Researcher: The target is UPF0302 protein EV207_102120 from Bacillales: MEQIISVNEKRDFLKWFLNRFHLKSRECVWLLNYCISDDHLLSLFRFVDNIHGCTRSMVISEKSVSDKAFEYHKRHVTTDDPEKAFHDIRLNQEEPIFVQVNFSSPYRTPEYVGVLEDNPFCHKTVHDRFGEEADKIILKAEEKYLRETLNKEIDKALDEGDKETFEKLTNKLKMLNILD

The starting nanobody, numbered sequentially along its chain, is: QVQLVESGGGLVQAGGSLRLSCAVSGRTFSDYAMGWFRQAPGKEREFVAGINLFGDKTYVADSAKGRFTISRDNAKNSVYLQMDSLKPEDTALYYCAALIGFSSSIRTGDSPYDYWGQGTQVTVSS

The two are predicted to dock like this:
């Protein structure tokens, strides 16, 4: 299915990104500006929230996040060198490049969400991933609450000298740790 | 169309100086790493000096080290080769060359360079 995201929307996003954030590598800034200036190169970019399974992909991270600053992958070759990526891109302009851009709060950024596409090599959509992240937060909060509650009841059993309850609750906590 | 035009060559006595210029037209000058090469009669073309597209990294061949300086002026779309303490061995046809993009090191081989000028003759008399 053809995506409806225009080259100008992609250009506007990348210009916004470069103006809003600082990259670790000036070579990456140069590479993005080079692609911004060329409608055909920019038409190859498909922005995704993950590059899992993509045969041709690029990861670009702004300075303040812990992700890799830059990575380019094509088939069996992976490089963190923007120069090698630039030369491959210049010589190979027939295949899409799936681009993951890492910065703070990407799912709360309308400029990014507006250009973001589903990864065609992944079962889950961007919408499904939003739900998964919320579920993970809920599960962690539930586990934290359960551990806190068990520890309080263990302390109470110790204070009251209730050896049977103490052993029952400590075994339950052990099972929770094993299942982790 | 990228065009490179060298100027500033000529005849000079040994120990003298020349400043070569290379004007670049047809595309954004700041996209190019630049190099100077030379070819004396009967010899292969050899690297003289190079400068990256950012302008903060240069490399000068051992034969010219300490005597030649490469620089660039993005406002004038030009690269320069200041040649001091010239020797008869510096007599050659000097070429300006452009390489699109960046590199971690200055390219000293001629095959990576995308565009070449016609050359300017430098003749150093003894």
């Amino acid at each position: 299915m053809e995506q409806i995201i225009s080259v100008n929307e992609k250009r506007d996003f990348l210009k916004w990104f470069l103006n809003r954030f600082h990259l670790k590598s000036r070579e990456c800034v140069w590479l993005l500006n080079y692609c911004i200036s060329d409608d055909h190169l920019l038409s190859l970019f498909r922005f995704v929230d993950n590059i899992h399974g993509c045969t041709r992909s690029m990861v670009i991270s702004e300075k303040s996040v812990s992700d890799k600053a830059f990575e380019y992958h094509k088939r069996h070759v992976t490089t963190d060198d923007p120069e090698k990526a630039f030369h491959d891109i210049r010589l190979n302009q027939e295949e899409p490049i799936f681009v993951q851009v890492n910065f703070s709060s990407p799912y709360r950024t309308p400029e990014y969400v507006g250009v973001l596409e589903d990864n065609p090599f992944c079962h889950k959509t961007v919408h499904d991933r939003f739900g998964e992240e919320a579920d993970k937060i809920i599960l962690k909060a539930e586990e934290k609450y359960l551990r806190e509650t068990l520890n309080k009841e263990i302390d109470k059993a110790l204070d009251e000298g209730d050896k049977e309850t103490f052993e029952k609750l400590t075994n339950k906590l052990k099972m929770l740790n094993i299942l982790d | 169309q990228v065009q490179l035009v060298e100027s500033g060559g000529g005849l000079v006595q040994a120990g003298g100086s020349l400043r070569l210029s290379c004007a670049v037209s047809g595309r954004t000058f700041s996209d190019y790493a630049m190099g100077w090469f030379r070819q004396a009669p009967g010899k292969e073309r050899e690297f003289v000096a190079g400068i990256n597209l950012f302008g903060d990294k240069t490399y000068v061949a051992d034969s010219a080290k300490g005597r030649f300086t490469i620089s660039r002026d993005n406002a004038k779309n030009s690269v320069y080769l200041q040649m001091d303490s010239l020797k008869p061995e510096d007599t050659a046809l000097y070429y300006c060359a452009a390489l699109i993009g960046f590199s971690s090191s200055i390219r000293t081989g001629d095959s990576p360079y995308d565009y070449w000028g016609q050359g300017t003759q430098v003749t150093v008399s003894s």

Modeller: All structures and binding changes here are computed, and none is confirmed by measurement.

Researcher: In the binder's CDR3, S103 hydrogen-bonds to target E83, while R107 has no steady contact. Does S103L with R107V improve binding, or is it a liability?

Modeller: It improves predicted binding greatly, and this variant becomes the parent. L103 packs against target E27, W30 and E83, holding E83 through its backbone. Binder F102 moves from E27, W30 and P82 to target H87, which binder G101 now hydrogen-bonds. V107 makes no lasting contact, so leucine covering the tryptophan is the likelier cause, though the changes aren't separated.

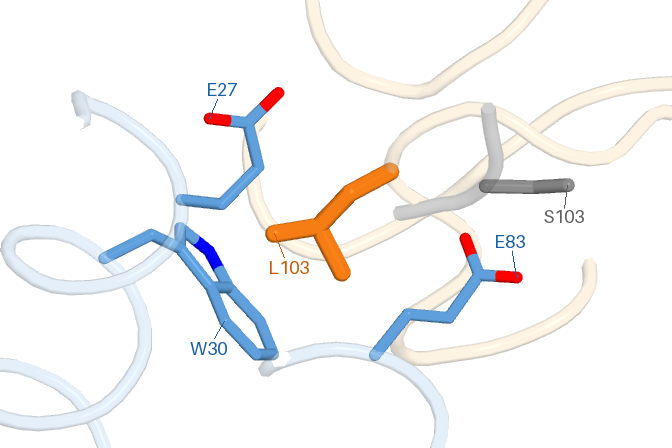
S103L beside target E27, W30 and E83, with the old side chain gray, the new one orange and target residues blue. Dashes in these pictures mark polar contacts in a single prediction; a bond that most other predictions lack is treated as absent in the text.

Researcher: D31 in CDR1 hydrogen-bonds to target W30 and packs against W30 and Y34. L53 in CDR2 also lies against W30. Rate D31N with L53M: helps, hurts, or neutral?

Modeller: Hurts badly, with no reliable pose predicted. Both changes look mild, but losing aspartate's charge or leucine's branched shape may spoil the fit around W30.

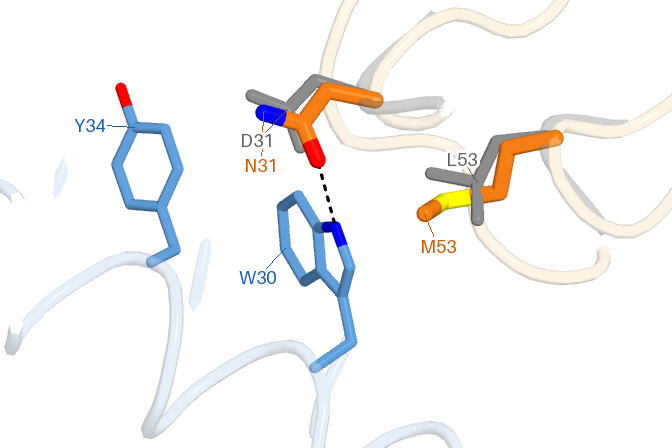
D31N and L53M with target W30 and Y34.

Researcher: L103 covers target E27, W30 and E83, and CDR3's S105 bonds to E83 through backbone and side chain. Is the L103K, S105K variant tighter or looser than the parent?

Modeller: Much looser, as modelled. K103 only grazes target E83 and H87, K105 has no stable contact, and binder G101 loses its bond. Lysines might seem suited to nearby glutamates, but charge apparently cannot replace close packing and short hydrogen bonds.

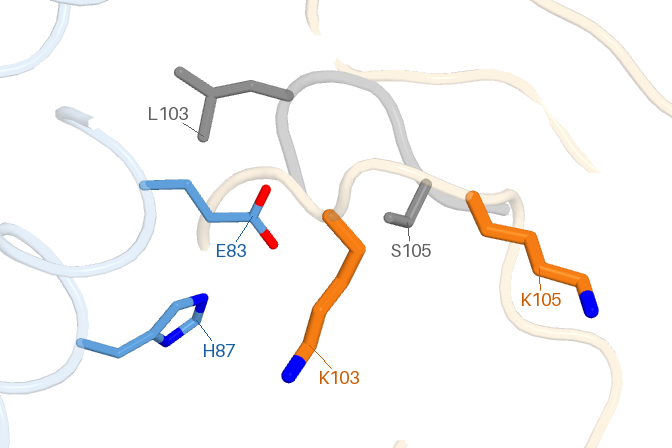
L103K and S105K near target E83 and H87, with the parent laid onto the new pose.

Researcher: F54 in CDR2 rests on target R26, E27 and W30, and S105 holds E83. Is F54D with S105N an improvement or a liability?

Modeller: A severe predicted liability, leaving the pose uncertain. Aspartate removes a broad aromatic surface and brings negative charge near target E27, while asparagine may be too bulky for serine's place.

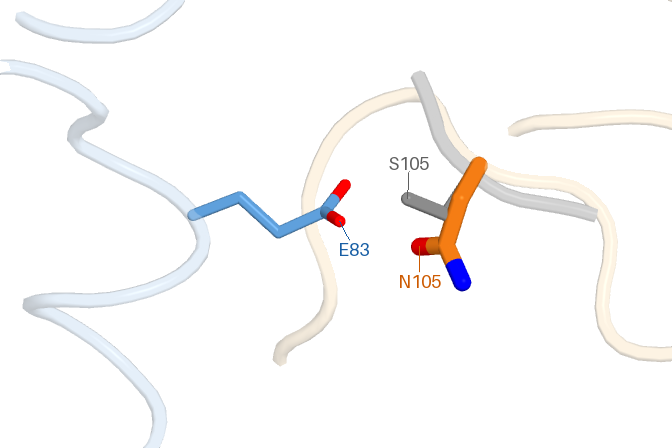
S105N by target E83, laid onto the parent's pose.

Researcher: In CDR3, F102 packs against target H87, and S111 has no regular partner. How do you rate F102L with S111W?

Modeller: It helps greatly in the prediction and becomes the parent. L102 just brushes target E83 and H87, while W111 settles against target M175 and I178. Covering those hydrophobic helix residues with a large ring probably drives the gain, although F102L may contribute.

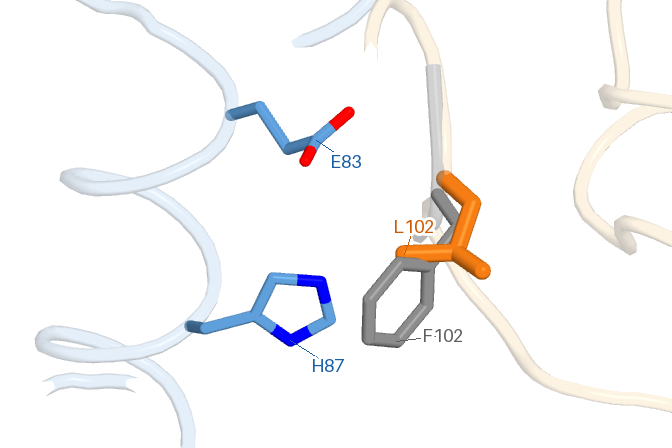
F102L near target E83 and H87, with the earlier binder laid onto the new pose.

Researcher: L103 packs on target E27, W30 and E83, and both it and S104 make backbone bonds to E83. Tighter or looser with L103P and S104D?

Modeller: Far looser by prediction, with no dependable pose. Proline has no backbone NH to donate, and aspartate could be repelled by E83.

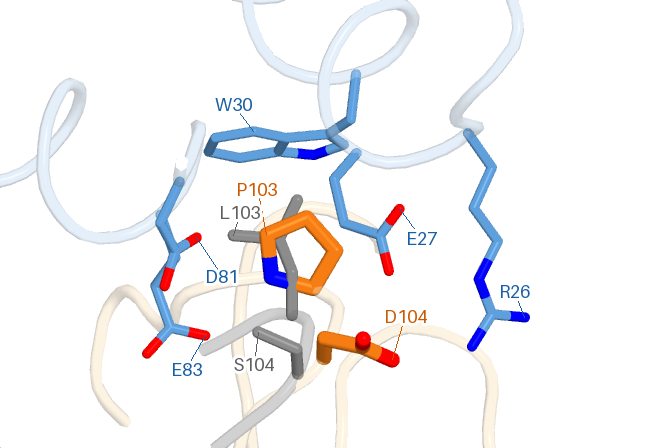
L103P and S104D on the parent's pose, near target R26, E27, W30, D81 and E83.

Researcher: Binder S30 in CDR1 skims target W30, and F54 packs against target R26 and E27. Does S30N with F54V improve binding?

Modeller: It's a predicted liability, clear though less drastic. Neither new residue keeps a steady contact. Binder D31 and L53 lose target W30, although binder I100 picks up W30 and H87, and binder L99 reaches H87. Valine is probably too short to replace the ring.

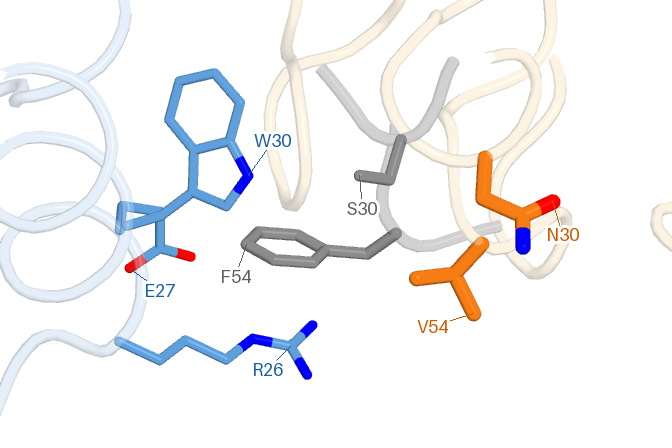
F54V and S30N with target R26, E27 and W30.

Researcher: Binder R27 in CDR1 lightly touches target Y34, and G101's backbone bonds to target H87. Does R27K with G101P help or hurt?

Modeller: It hurts heavily in the model, and no convincing pose emerges. I suspect the proline, since it restricts a backbone that may need glycine's freedom to reach H87.

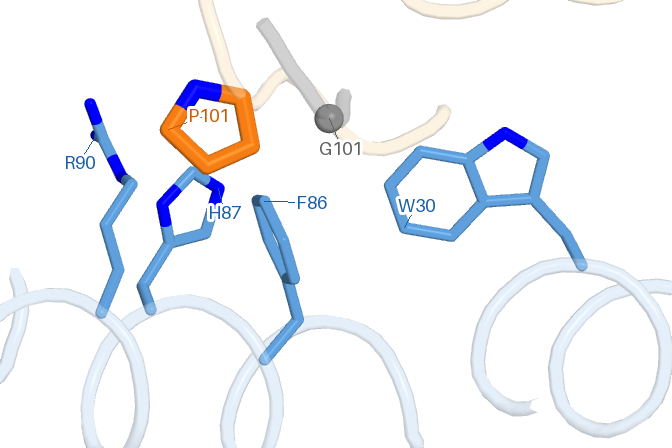
G101P on the parent's pose, among target W30, F86, H87 and R90.

Researcher: In CDR3, P112 sits against target N171, K174, M175 and I178, and Y113's backbone bonds to N171. Is P112L with Y113L tighter or looser?

Modeller: Predicted to be much looser, without a trustworthy pose. Both leucines are hydrophobic, so that property alone seems insufficient. Proline's ring may both fit the helix and shape the loop.

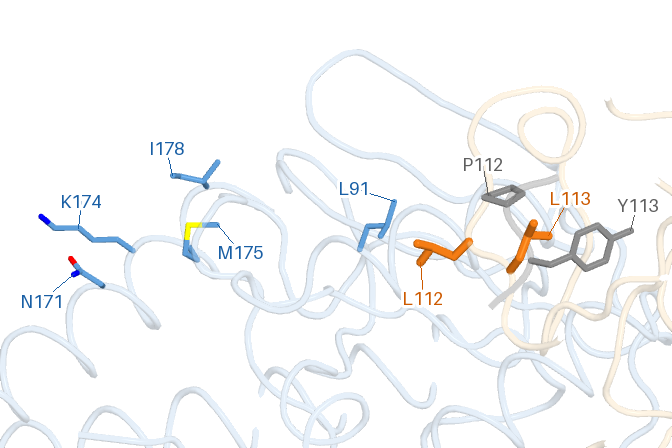
P112L and Y113L with target L91, N171, K174, M175 and I178.

Researcher: What about L103S with Y113N, changing the leucine on target E27, W30 and E83 and the tyrosine bonded to N171? Improvement or liability?

Modeller: A large liability in the prediction, and the pose shifts. S103 scarcely reaches target E83 and H87, N113 loses its hold, and binder G101 releases H87. Binder L102 moves onto target E27, W30 and P82, apparently a poor substitute for having leucine at 103.

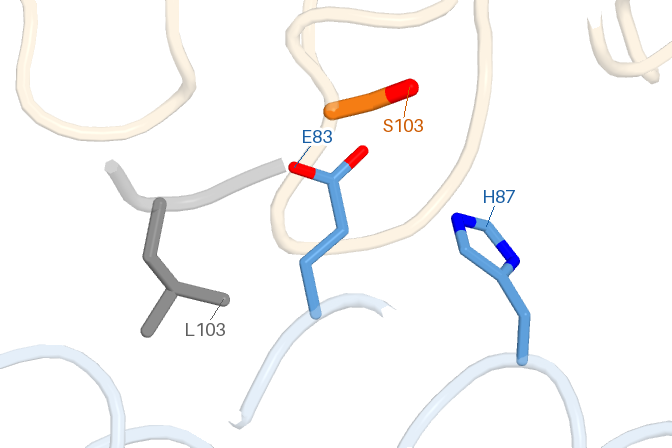
L103S near target E83 and H87, with the parent laid onto the new pose.

Researcher: L53 touches target W30, and I100 in CDR3 packs against target Y34, F86 and R90. Rate L53Q with I100T.

Modeller: Hurts sharply, as computed, with the binder's placement unresolved. Both changes put polar groups against aromatic surfaces, which probably prefer hydrocarbon.

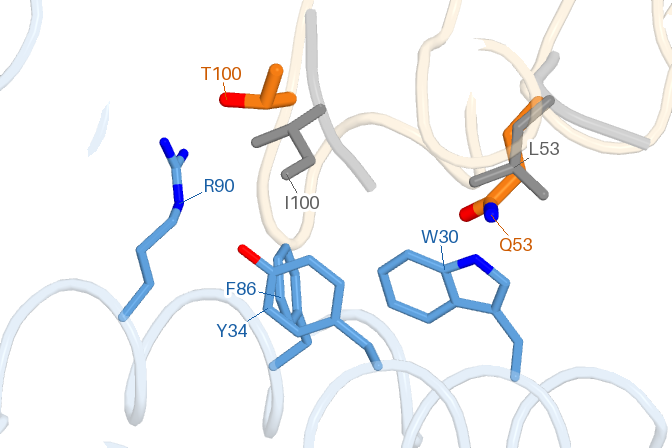
I100T and L53Q on the parent's pose, with target W30, Y34, F86 and R90.

Researcher: S105 bonds to target E83, and P112 lies along the helix from N171 to I178. Tighter or looser with S105G and P112E?

Modeller: The prediction is far looser. Neither replacement stays in contact. Glycine lacks serine's hydroxyl, and glutamate likely suits target M175 and I178 poorly, despite K174 nearby.

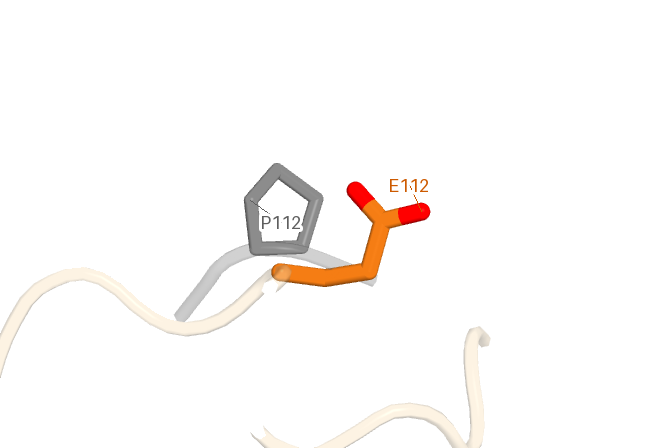
P112E with the parent laid onto the new pose and no target residue close enough to draw.

Researcher: L103 and S105 both hold target E83, with L103 also covering E27 and W30. Does L103H with S105R improve binding?

Modeller: It's a major predicted liability. H103 keeps the backbone bond to E83 but loses the packing, and R105 finds no steady partner. That backbone bond alone seems inadequate.

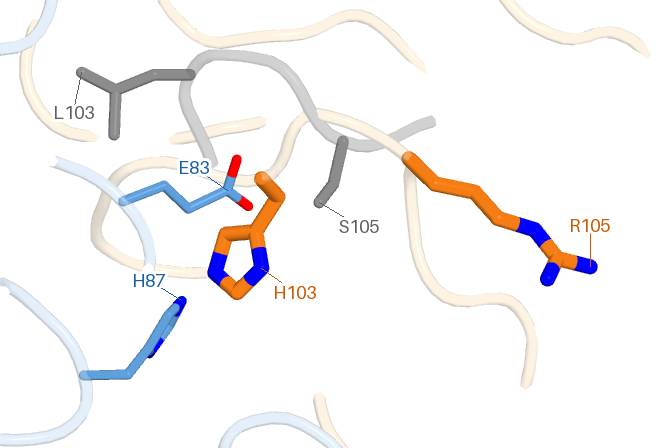
L103H and S105R near target E83 and H87, with the parent laid onto the new pose.

Researcher: Take S105 on target E83 and P112 on the N171 to I178 stretch again. How do S105D and P112D rate?

Modeller: They hurt greatly, with no credible pose predicted. One aspartate would face E83's like charge, and the other would meet a largely hydrophobic patch.

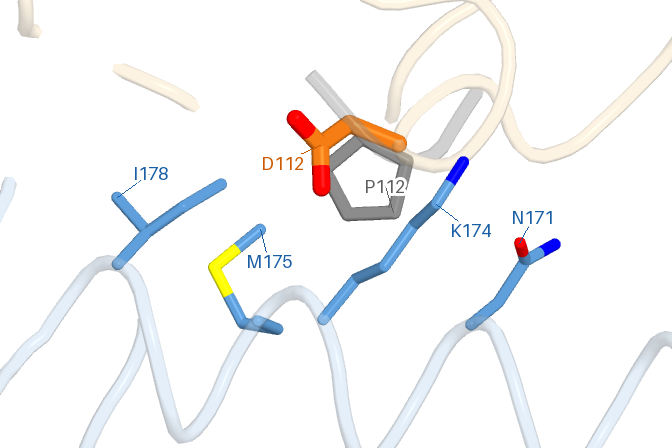
P112D on the parent's pose, with target N171, K174, M175 and I178.

Researcher: Binder S30 grazes target W30, while P112 packs against that same helix stretch. Is S30L with P112G tighter or looser?

Modeller: Much looser in the model, and the pose is doubtful. Glycine gives up proline's packing and rigidity, a plausible cause, though leucine's part is unknown.

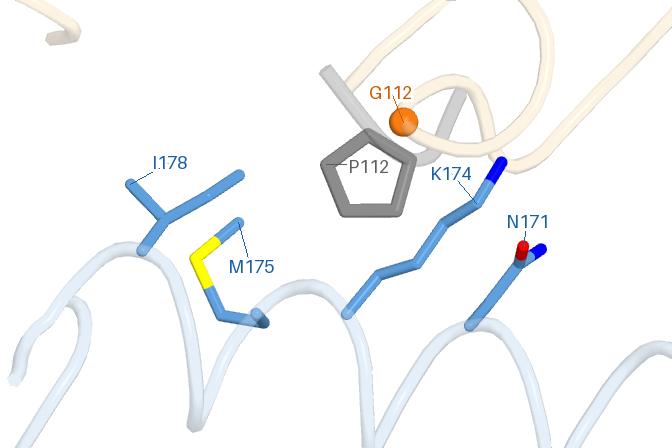
P112G on the parent's pose, with target N171, K174, M175 and I178.

Researcher: D31 engages target W30 and Y34, and P112 touches target N171, K174, M175 and I178. Is D31L with P112Q an improvement or a liability?

Modeller: A serious liability by prediction, giving no settled pose. Leucine cannot make aspartate's hydrogen bond to W30, and flexible, polar glutamine probably imitates proline poorly.

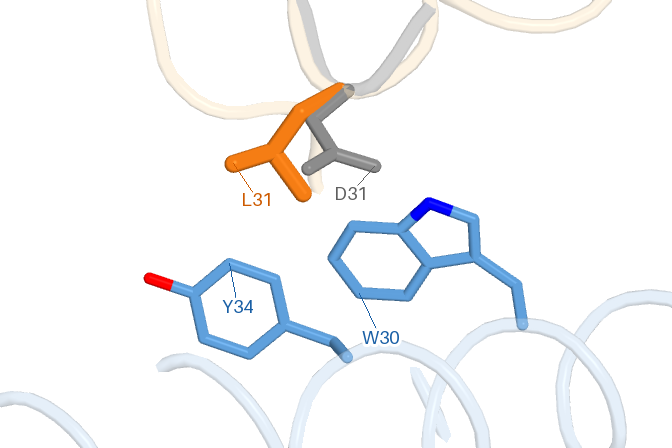
D31L on the parent's pose, with target W30 and Y34.

Researcher: Binder R27 brushes target Y34, and I100 fits against Y34, F86 and R90. Rate R27Y with I100V.

Modeller: Hurts considerably, with no reliable pose computed. Valine is just one carbon smaller, so the fit may be exacting, or tyrosine may disturb CDR1. The contacts don't settle it.

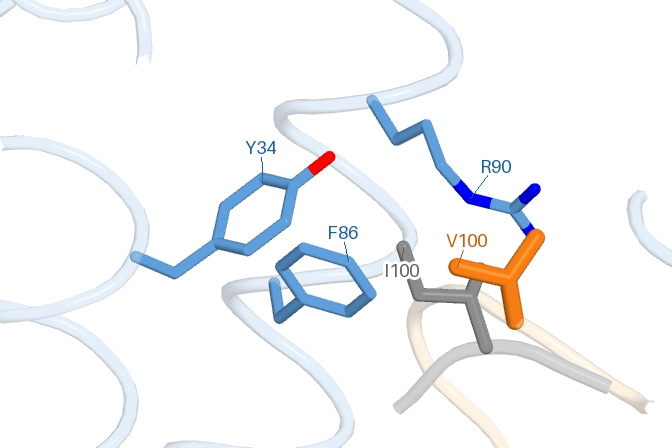
I100V on the parent's pose, with target Y34, F86 and R90.

Researcher: Which design is best overall?

Modeller: The one carrying F102L, S103L, R107V and S111W, predicted to bind far better than the start, with a confidently modelled interface: QVQLVESGGGLVQAGGSLRLSCAVSGRTFSDYAMGWFRQAPGKEREFVAGINLFGDKTYVADSAKGRFTISRDNAKNSVYLQMDSLKPEDTALYYCAALIGLLSSIVTGDWPYDYWGQGTQVTVSS

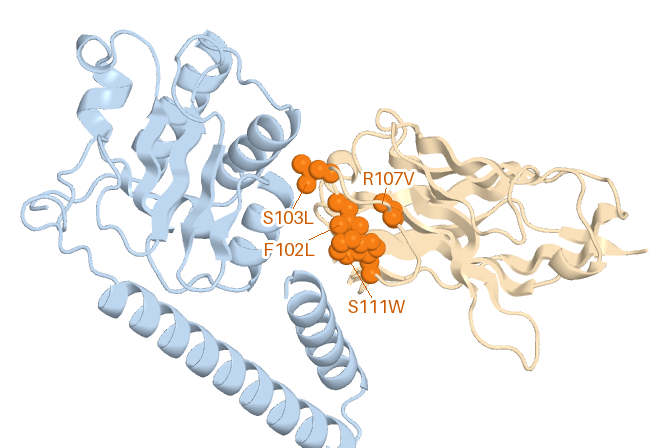
The final complex, with the target pale blue, the binder pale orange and changed side chains as orange spheres.

Researcher: What does this target want from a binder?

Modeller: The predictions favor hydrophobic packing on its helices, anchored by hydrogen bonds. Binder L53 and L103 cover target W30, and I100 fits Y34, F86 and R90. Binder D31 bonds to W30, while aromatic F54 and acidic D56 meet target R26. A flexible G101 reaches target H87, and the backbone of binder residues 103 to 105, with serine's hydroxyl at 105, holds E83. At the second patch, bulky W111 and rigid P112 cover target M175 and I178, and Y113's backbone bonds to N171.

The predictions disfavor proline at binder positions 101 and 103, charged residues at 103 to 105, smaller or polar residues at 54 and 100, and every replacement tried for D31, S105 or P112. Since all changes come in pairs, these individual preferences remain inferences.